User: The target is a cupin domain-containing protein.

Target sequence: MSIPPRTPATAAPAEGTPPVTRTVVLDQPLAVPAVTHRVEVRRISIAAGQPAGLHTHNCPVFGSIESGSVVYQIDGGPESVLTAGDTFYEPEGVRIARFDAQDDGVTFLAYFLLGAGQTVELEFPDT

Starting antibody Fv, numbered sequentially along each chain: VH: EVQLQQSGTVLARPGTSVKMSCKASGYTFTGFVMHWVKQRPGQGLEWIGSIFPGRGVTNYKQKFKGKAKLTAVTSASTAYMEVNSLTNEDSAVYYCTRALYDTTLNYWGQGTLVTVSA VL: DIQMTQTTSSLSASLGDRVTIGCRASQDIRRWLNWYQQKPDGAVRLLIYYASNLQSGVPSRFSGSGSGTHFSLTISNLEQEDIGTYFCHQSYDPPYTFGSGTKLEIK

The predicted pose of the binder on its target:
């Protein structure tokens, strides 16, 4: 069944709560417009205290934190801490200075937007 | 140290073309989008278009399609803009500028002055 | 196309003043709004990105605020070096348009 369940909900929503709510959590312009042919999604877990190192991606990457927390920094930009429910964007070719799991580790989904014939590649410019 | 060094002042005749350059250093040229911006004398800034040297992808403001041509030579870390069919309206300073990780233009060239006169 | 409006074309203020420059977008651009300074010699630099983030190397007396369609740049404790023209810029959807600029002069 590809349609939402036909079984009625057993409990009504709380008064004043709509049955469906939609909130924009990310609205991201892409620096380089491109034709996307496929999307590869990876669930990635990083143990507490593990640094990712300076890296770049060969394609745009979007992410969503499922659990834990991470220090995130695009090279030359401000640091931030991402926690469960937060989303992020790593532009194609841009240097990611930090993606370091904090004391509780981190698990997230990463969505790689790929062109024709392209595979996911990760580069470490300082190694 | 990111630097964008633009070619020198151009005096041109109406109906001719000019090709100006923007030499980039201090970063991986193919990894960042280069934008071009026009400023007529006493006027504001106007976005022309952009090029991603890594794949040669360009994007133009509609009024500049066919008027400006953006190219890049990756082996020389140099972006170029050619403006054709010059008129007095093309007399301006033209800036190249590099985007950080979106269209945040965080490094600017010094500008190339183009003067079109009969 | 997204139109960016700076209704104040010029502004005259004294050293030490707090000045605020406004910018309005013709549609919701979230926080994809940047501020640039053009010095009298033509040099352009980024001041503020994503509505409120201070670019590295820019003095903390510059600050930005706003979202959606209304944005402002504030310069506190105005200094002589702040002479120039200030442009807002939307990076939400091409063509990436600039406001017409606000020229700041010191009395």
């Amino acid at each position: 069944m590809s349609i939402p369940p036909r079984t009625p909900a057993t409990a009504a929503p709380a008064e004043g709560t709509p049955p469906v709510t939609r909130t924009v959590v990310l609205d991201q312009p892409l620096a380089v417009p491109a034709v996307t042919h496929r999307v590869e999604v990876r669930r990635i877990s990083i143990a507490a205290g593990q640094p990712a190192g300076l890296h770049t991606h060969n394609c745009p990457v979007f992410g969503s934190i499922e659990s834990g927390s991470v220090v995130y920094q695009i090279d030359g930009g401000p640091e931030s801490v991402l926690t469960a429910g937060d989303t992020f964007y790593e532009p194609e070719g841009v240097r990611i200075a930090r993606f370091d799991a904090q004391d509780d580790g981190v698990t997230f989904l990463a969505y790689f937007l790929l062109g024709a014939g392209q595979t996911v590649e990760l580069e470490f410019p300082d190694t | 140290e990111v630097q964008l060094q633009q070619s020198g002042t151009v005096l041109a005749r109406p109906g001719t073309s000019v090709k100006m350059s923007c030499k980039a250093s201090g970063y991986t040229f193919t990894g960042f989008v280069m934008h071009w911006v026009k400023q007529r004398p006493g006027q504001g800034l106007e976005w022309i278009g952009s090029i991603f040297p890594g794949r040669g992808v360009t994007n133009y403001k509609q009024k500049f399609k066919g008027k400006a041509k953006l190219t890049a030579v990756t082996s020389a870390s140099t972006a170029y803009m050619e403006v054709n069919s010059l008129t007095n309206e093309d007399s301006a300073v033209y800036y190249c500028t590099r985007a950080l990780y979106d269209t945040t233009l965080n490094y600017w060239g010094q500008g190339t002055l183009v003067t079109v006169s009969a | 196309d997204i139109q960016m409006t700076q209704t104040t074309s010029s502004l005259s203020a004294s050293l030490g003043d707090r000045v605020t420059i406004g910018c309005r977008a013709s549609q919701d651009i979230r926080r994809w709004l940047n501020w640039y300074q053009q010095k009298p010699d033509g040099a352009v630099r980024l001041l503020i990105y994503y509505a409120s983030n201070l670019q590295s190397g820019v003095p903390s007396r510059f600050s930005g605020s706003g979202s959606g369609t209304h944005f402002s740049l504030t310069i506190s404790n105005l200094e002589q070096e702040d002479i120039g023209t200030y442009f807002c810029h939307q990076s939400y959807d091409p063509p990436y348009t600039f406001g017409s600029g606000t020229k700041l002069e010191i009395k």

Advisor: All structures and binding outcomes here are computed predictions, not measurements.

User: Is binding diminished in the mutant with VH p.Phe52Gln and p.Val57Leu?

Advisor: Yes, predicted binding is diminished, so the starting design remains the parent. There, VH Phe52 rests against target Val32 and Glu92, and VH Val57 against target Val32 and Pro33. The mutant cannot be placed reliably, and neither replacement can be blamed alone.

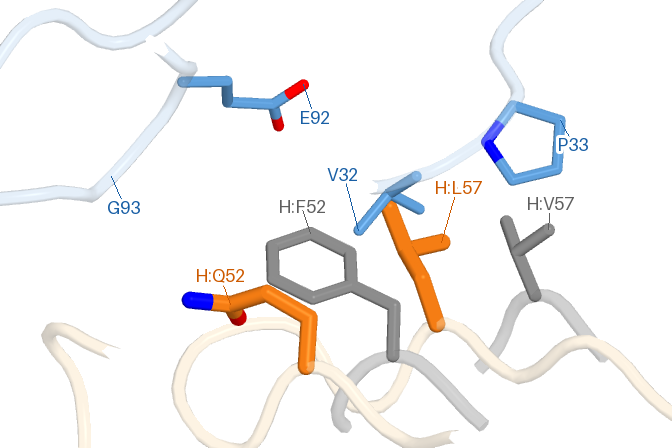
VH p.Phe52Gln and p.Val57Leu near target Val32, Pro33 and Glu92, with old side chains gray, new ones orange and target residues blue. Throughout, dashed lines are the polar contacts of just the one model drawn; only those that persist from model to model count as bonds in the text.

User: Would VH p.Phe52Asn with p.Tyr101Ser be preferred over the parent?

Advisor: No, the parent is predicted to bind better. Two rings are removed, including VH Tyr101, which covers target Ile74 and Pro91. Small polar side chains may leave that nonpolar patch exposed, though the mutant's contacts are uncertain.

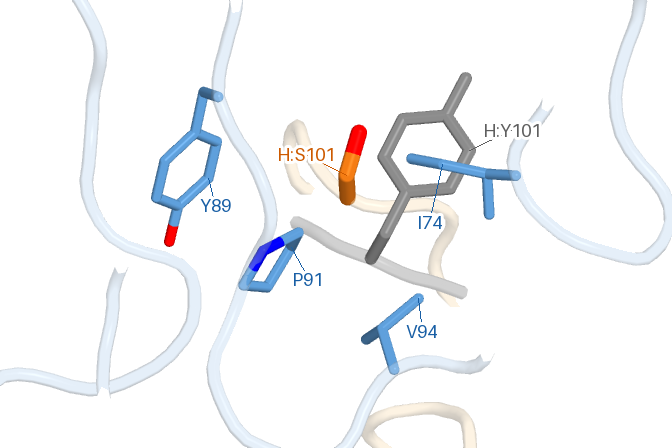
VH p.Tyr101Ser beside target Ile74, Tyr89 and Pro91.

User: Does VH p.Phe32Leu with VL p.Arg30Leu undermine what the parent does well?

Advisor: Yes, modelled binding is weaker, with no dependable pose. VH Phe32 only grazes target Val94, whereas VL Arg30 forms a salt bridge with target Asp27. Leucine cannot supply that charge, which may contribute.

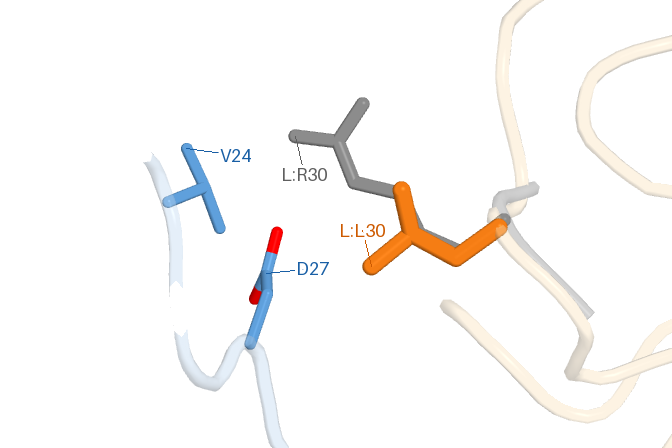
VL p.Arg30Leu near target Val24 and Asp27.

User: Is binding diminished by VH p.Phe32Tyr with VL p.Tyr96Phe?

Advisor: No, predicted binding is greatly enhanced, and this mutant becomes the parent. VH Tyr32 packs against target Val94, and its added hydroxyl can explain a new hydrogen bond to the target Asp75 backbone. VL residue 96, now less polar, goes from brushing target Leu30 to resting on Ala31. Elsewhere, VH Arg55 gains hydrogen bonds to target Asn58 and Gln118, and VH Asn59 to target Ala31, while VL Arg30 loses some packing. Either replacement, or both, could drive the gain.

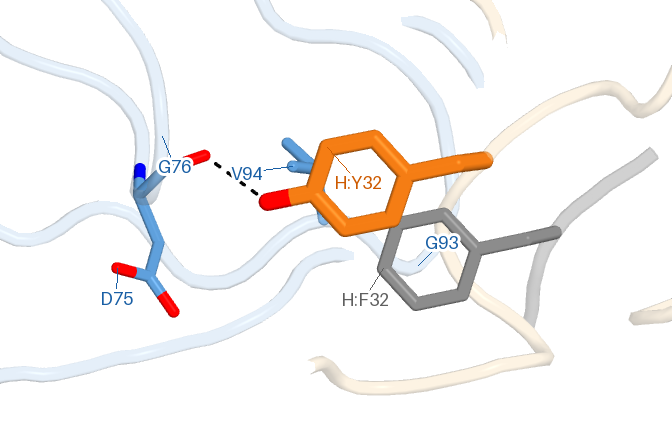
VH p.Phe32Tyr beside target Asp75 and Val94.

User: Would VH p.Phe52Tyr with VL p.Tyr92Arg be preferred over this parent?

Advisor: No, the parent is expected to bind far better. VH Tyr52 keeps phenylalanine's contacts, while VL Arg92 trades packing and a hydrogen bond at target Asp27 for a salt bridge. The pose shifts and VH Tyr32 loses its hydrogen bond, so the new charge pair apparently fails to compensate.

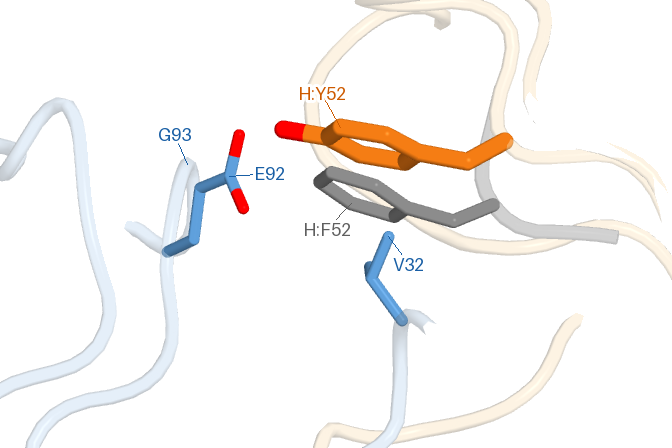
VH p.Phe52Tyr beside target Val32 and Glu92.

User: Do VH p.Val33Tyr and p.Tyr101Ile undermine the parent's binding?

Advisor: Yes, severely in the prediction, and no reliable arrangement emerges. In the parent, VH Val33 sits against target Ala31, where tyrosine may be too bulky. VH Tyr101 spans target Ile74, Tyr89 and Pro91, a reach isoleucine may lack.

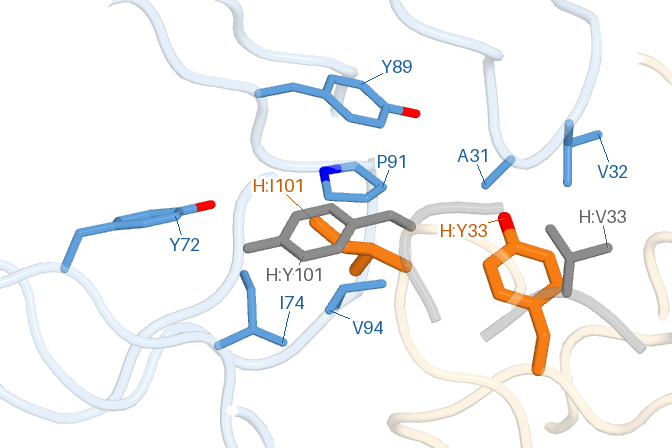
VH p.Val33Tyr and p.Tyr101Ile among target Ala31, Ile74, Tyr89 and Pro91.

User: Is binding diminished with VH p.Tyr32Lys and VL p.Trp32Met?

Advisor: Yes, computed binding falls steeply, leaving the new contacts unclear. VL Trp32 normally hydrogen-bonds to the target Asp27 backbone and lies against Gln28 and Pro29. Methionine lacks its flat ring and NH donor, and flexible lysine may substitute poorly for VH Tyr32.

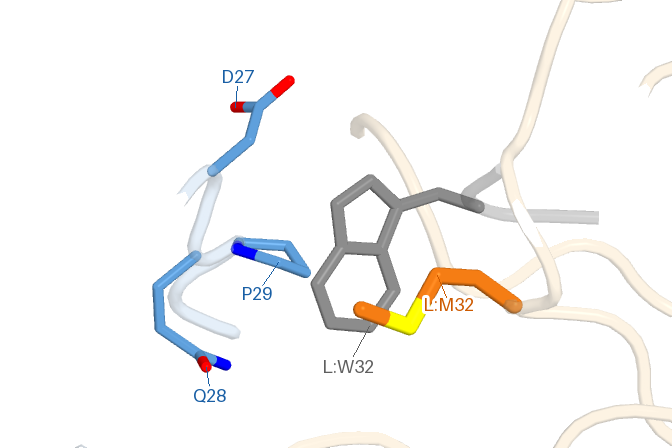
VL p.Trp32Met beside target Asp27, Gln28 and Pro29.

User: Would VH p.Gly31Pro with p.Asp102Gln be preferred?

Advisor: No, predicted binding is about the same, so the parent stays. VH Pro31 packs against target Gly93 and Val94, which glycine scarcely reaches. VH Gln102 keeps aspartate's hydrogen bond to the target Ala31 backbone but loses the one to Tyr89. Gains and losses may cancel.

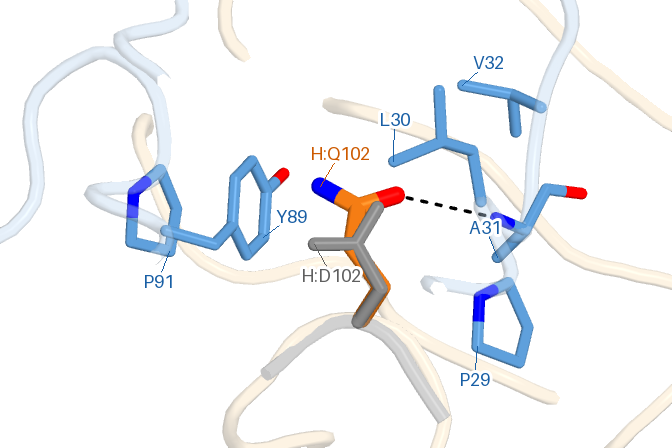
VH p.Asp102Gln near target Leu30, Ala31 and Tyr89.

User: Do VH p.Tyr32Pro and p.Arg55Tyr undermine the parent's interface?

Advisor: Yes, binding is predicted to weaken. VH Pro32 still meets target Val94 but makes no hydrogen bond to Asp75. VH Tyr55 hydrogen-bonds to target Glu92, giving up arginine's salt bridge there and its bonds to Asn58 and Gln118. These polar losses plausibly add up.

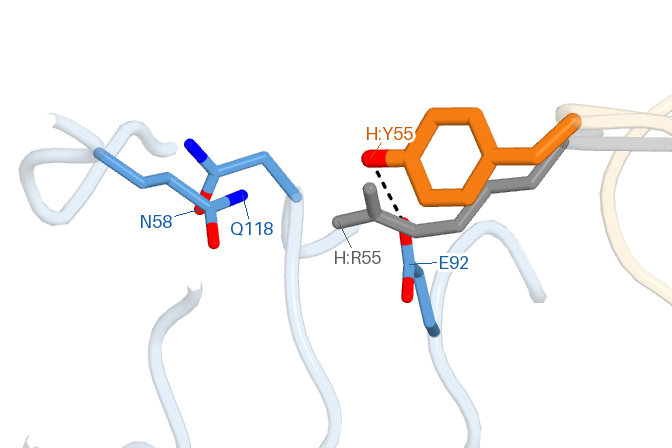
VH p.Arg55Tyr near target Asn58, Glu92 and Gln118.

User: Is binding diminished by VH p.Gly31Phe with p.Asn106Phe?

Advisor: Yes, modelled binding is greatly diminished. VH Phe31 reaches target Gly93 and Pro125, while VH residue 106 goes from skimming target Gly76 to having no stable partner. The antibody shifts, perhaps to fit the added bulk, and VH Tyr32 and Arg55 lose hydrogen bonds.

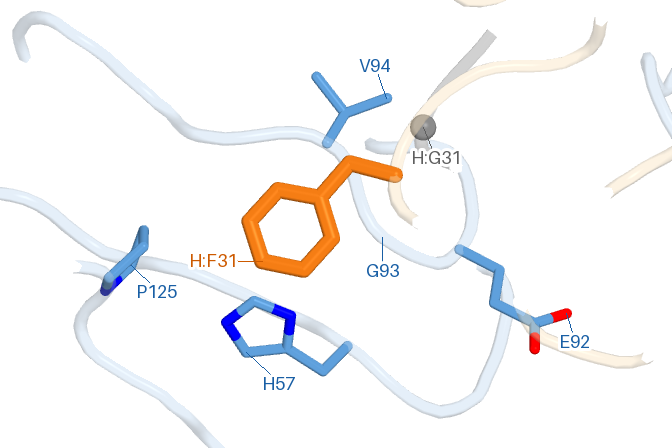
VH p.Gly31Phe near target Gly93 and Pro125.

User: Would VH p.Tyr32Phe with p.Arg55Lys engage the target better?

Advisor: No, the parent's predicted binding is far better. Lacking the hydroxyl, VH Phe32 holds neither target Asp75 nor Val94. VH Lys55 keeps the salt bridge to target Glu92 but loses arginine's additional hydrogen bonds. Preserving just the ring and the charge seems insufficient.

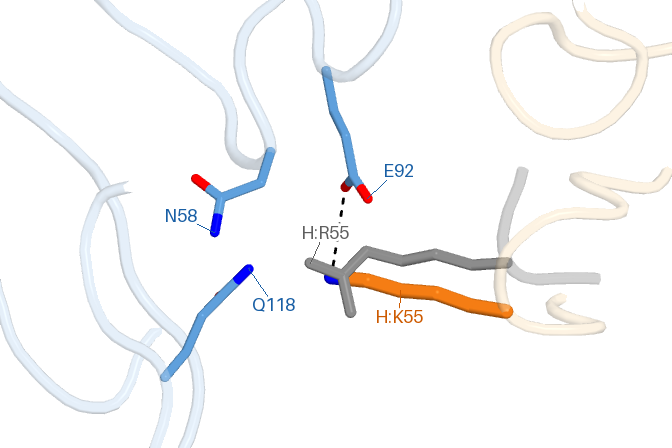
VH p.Arg55Lys near target Asn58, Glu92 and Gln118.

User: Do VH p.Gly31Asn and p.Asp102Met undermine what the parent achieves?

Advisor: Yes, expected binding drops sharply, without a trustworthy pose. VH Asp102 hydrogen-bonds to target Ala31 and Tyr89, a polar role that methionine probably fills poorly. VH Gly31 has little contact to lose, so asparagine's effect is unclear.

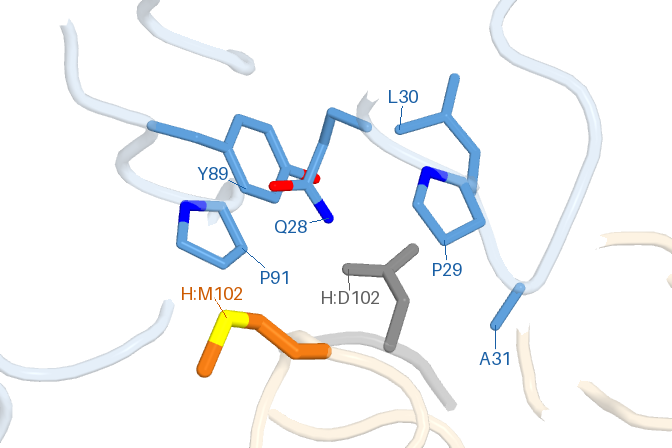
VH p.Asp102Met beside target Leu30, Ala31 and Tyr89.

User: Is binding diminished with VH p.Thr103Lys and VL p.Tyr92Ser?

Advisor: Yes, predicted binding is much weaker, and the placement is uncertain. VH Thr103 sits against target Ala31, where a long, charged lysine may fit badly. Serine is probably too short to reproduce the packing and hydrogen bond of VL Tyr92 with target Asp27.

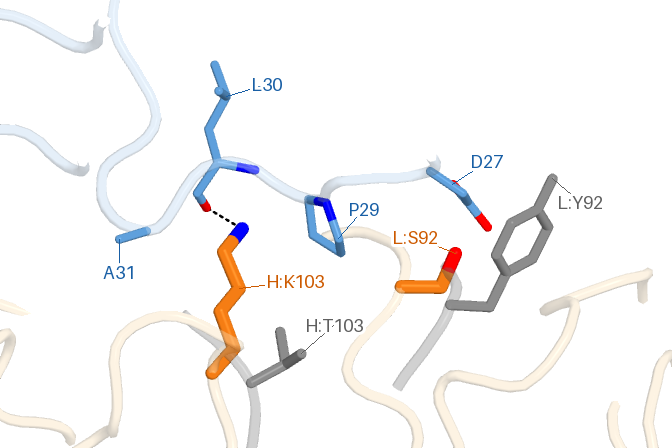
VH p.Thr103Lys and VL p.Tyr92Ser near target Asp27, Pro29 and Ala31.

User: Would VH p.Tyr101Phe with VL p.Trp32Glu be preferred?

Advisor: No, the parent is modelled to bind far better, and the mutant has no convincing pose. Glutamate removes the VL ring lying on target Gln28 and Pro29 and may repel Asp27. VH Phe101 keeps a ring, but the effect of losing its hydroxyl cannot be separated out.

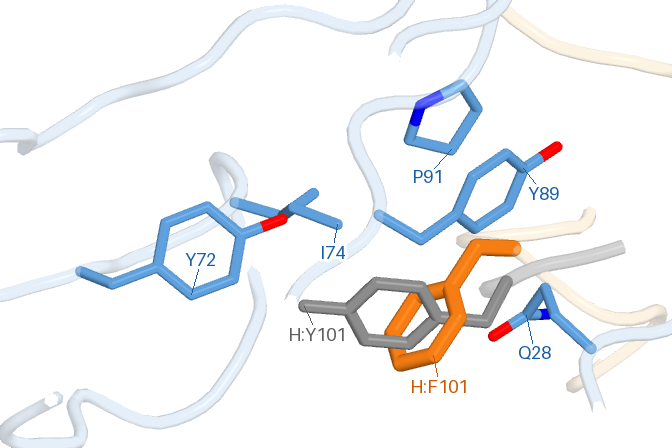
VH p.Tyr101Phe among target Ile74, Tyr89 and Pro91.

User: Does VH p.Gly31Ile with VL p.Phe96Leu undermine the parent's binding?

Advisor: Yes, the predicted loss is large, with the new contacts unresolved. Branched isoleucine may crowd the spot where VH Gly31 approaches target Gly93, and leucine may not match the fit of VL Phe96 against target Ala31.

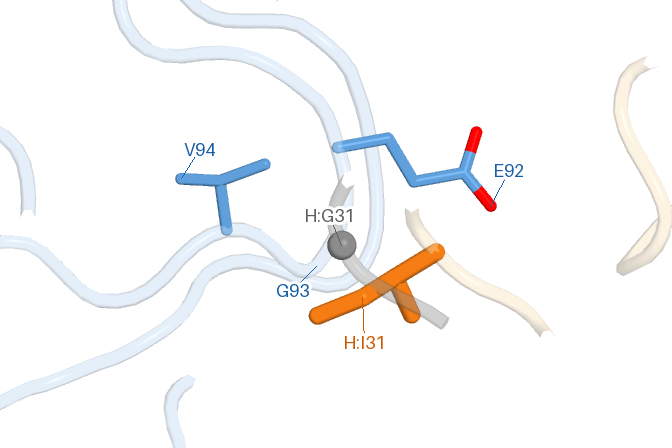
VH p.Gly31Ile near target Glu92, Gly93 and Val94.

User: Is binding diminished by VH p.Phe52Gln with p.Thr103Val?

Advisor: No, predicted binding is enhanced, and both replacements are kept. VH Gln52 still packs against target Val32 and exchanges packing on Glu92 for a hydrogen bond to its backbone. VH Val103, shaped like threonine but nonpolar, contacts target Pro29 instead of Ala31. VH p.Phe52Gln also appears in the unfavorable first mutant, so its partner replacement or the parent seems to matter.

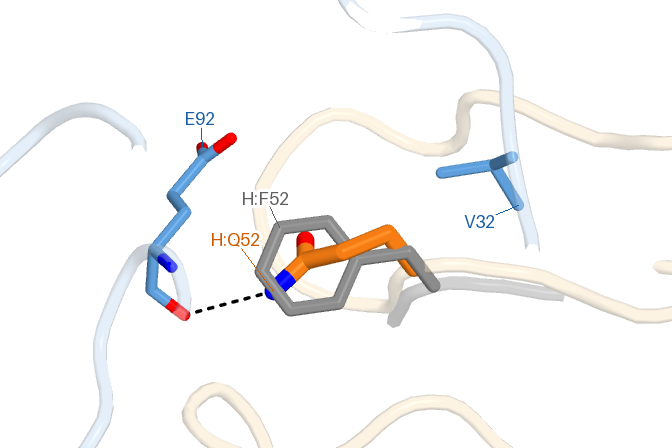
VH p.Phe52Gln beside target Val32 and Glu92.

User: Which design is best overall?

Advisor: The one carrying VH p.Phe32Tyr, p.Phe52Gln and p.Thr103Val with VL p.Tyr96Phe. It is predicted to bind far better than the start, with moderate confidence in its interface.

Its sequence: VH: EVQLQQSGTVLARPGTSVKMSCKASGYTFTGYVMHWVKQRPGQGLEWIGSIQPGRGVTNYKQKFKGKAKLTAVTSASTAYMEVNSLTNEDSAVYYCTRALYDVTLNYWGQGTLVTVSA VL: DIQMTQTTSSLSASLGDRVTIGCRASQDIRRWLNWYQQKPDGAVRLLIYYASNLQSGVPSRFSGSGSGTHFSLTISNLEQEDIGTYFCHQSYDPPFTFGSGTKLEIK

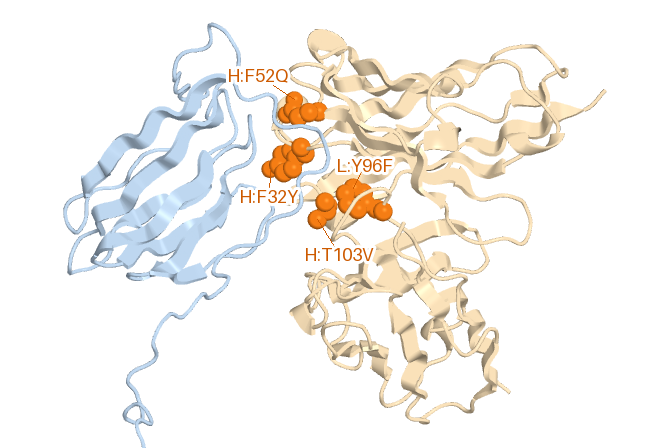
The final complex, with the target pale blue, the binder pale orange and side chains that differ from the start as orange spheres.

User: What does this target want from a binder?

Advisor: The predictions favor close packing and backbone hydrogen bonds along the target loop from Asp27 to Val32. VL Arg30, Trp32 and Tyr92 meet target Asp27 with a positive charge and hydrogen-bonding rings. Nonpolar VH Val33, VH Val103 and VL Phe96 cover target Pro29 and Ala31, while polar VH Ser50, Asn59 and Asp102 bond to the target Ala31 backbone.

They also favor an aromatic VH Tyr101 over target Ile74, Tyr89 and Pro91, with nonpolar VH Leu100 alongside, and a hydroxyl-bearing VH Tyr32 reaching target Asp75. Target Glu92 suits a positive VH Arg55 and a hydrogen-bonding VH Gln52.

They disfavor removing the rings at VH 32 and 101 or VL 32, 92 and 96, replacing either arginine, and adding bulk at VH 31, 33 or 103, although VH Pro31 is tolerated alongside Gln102. Because every mutant pairs two replacements, each single-position preference remains an inference.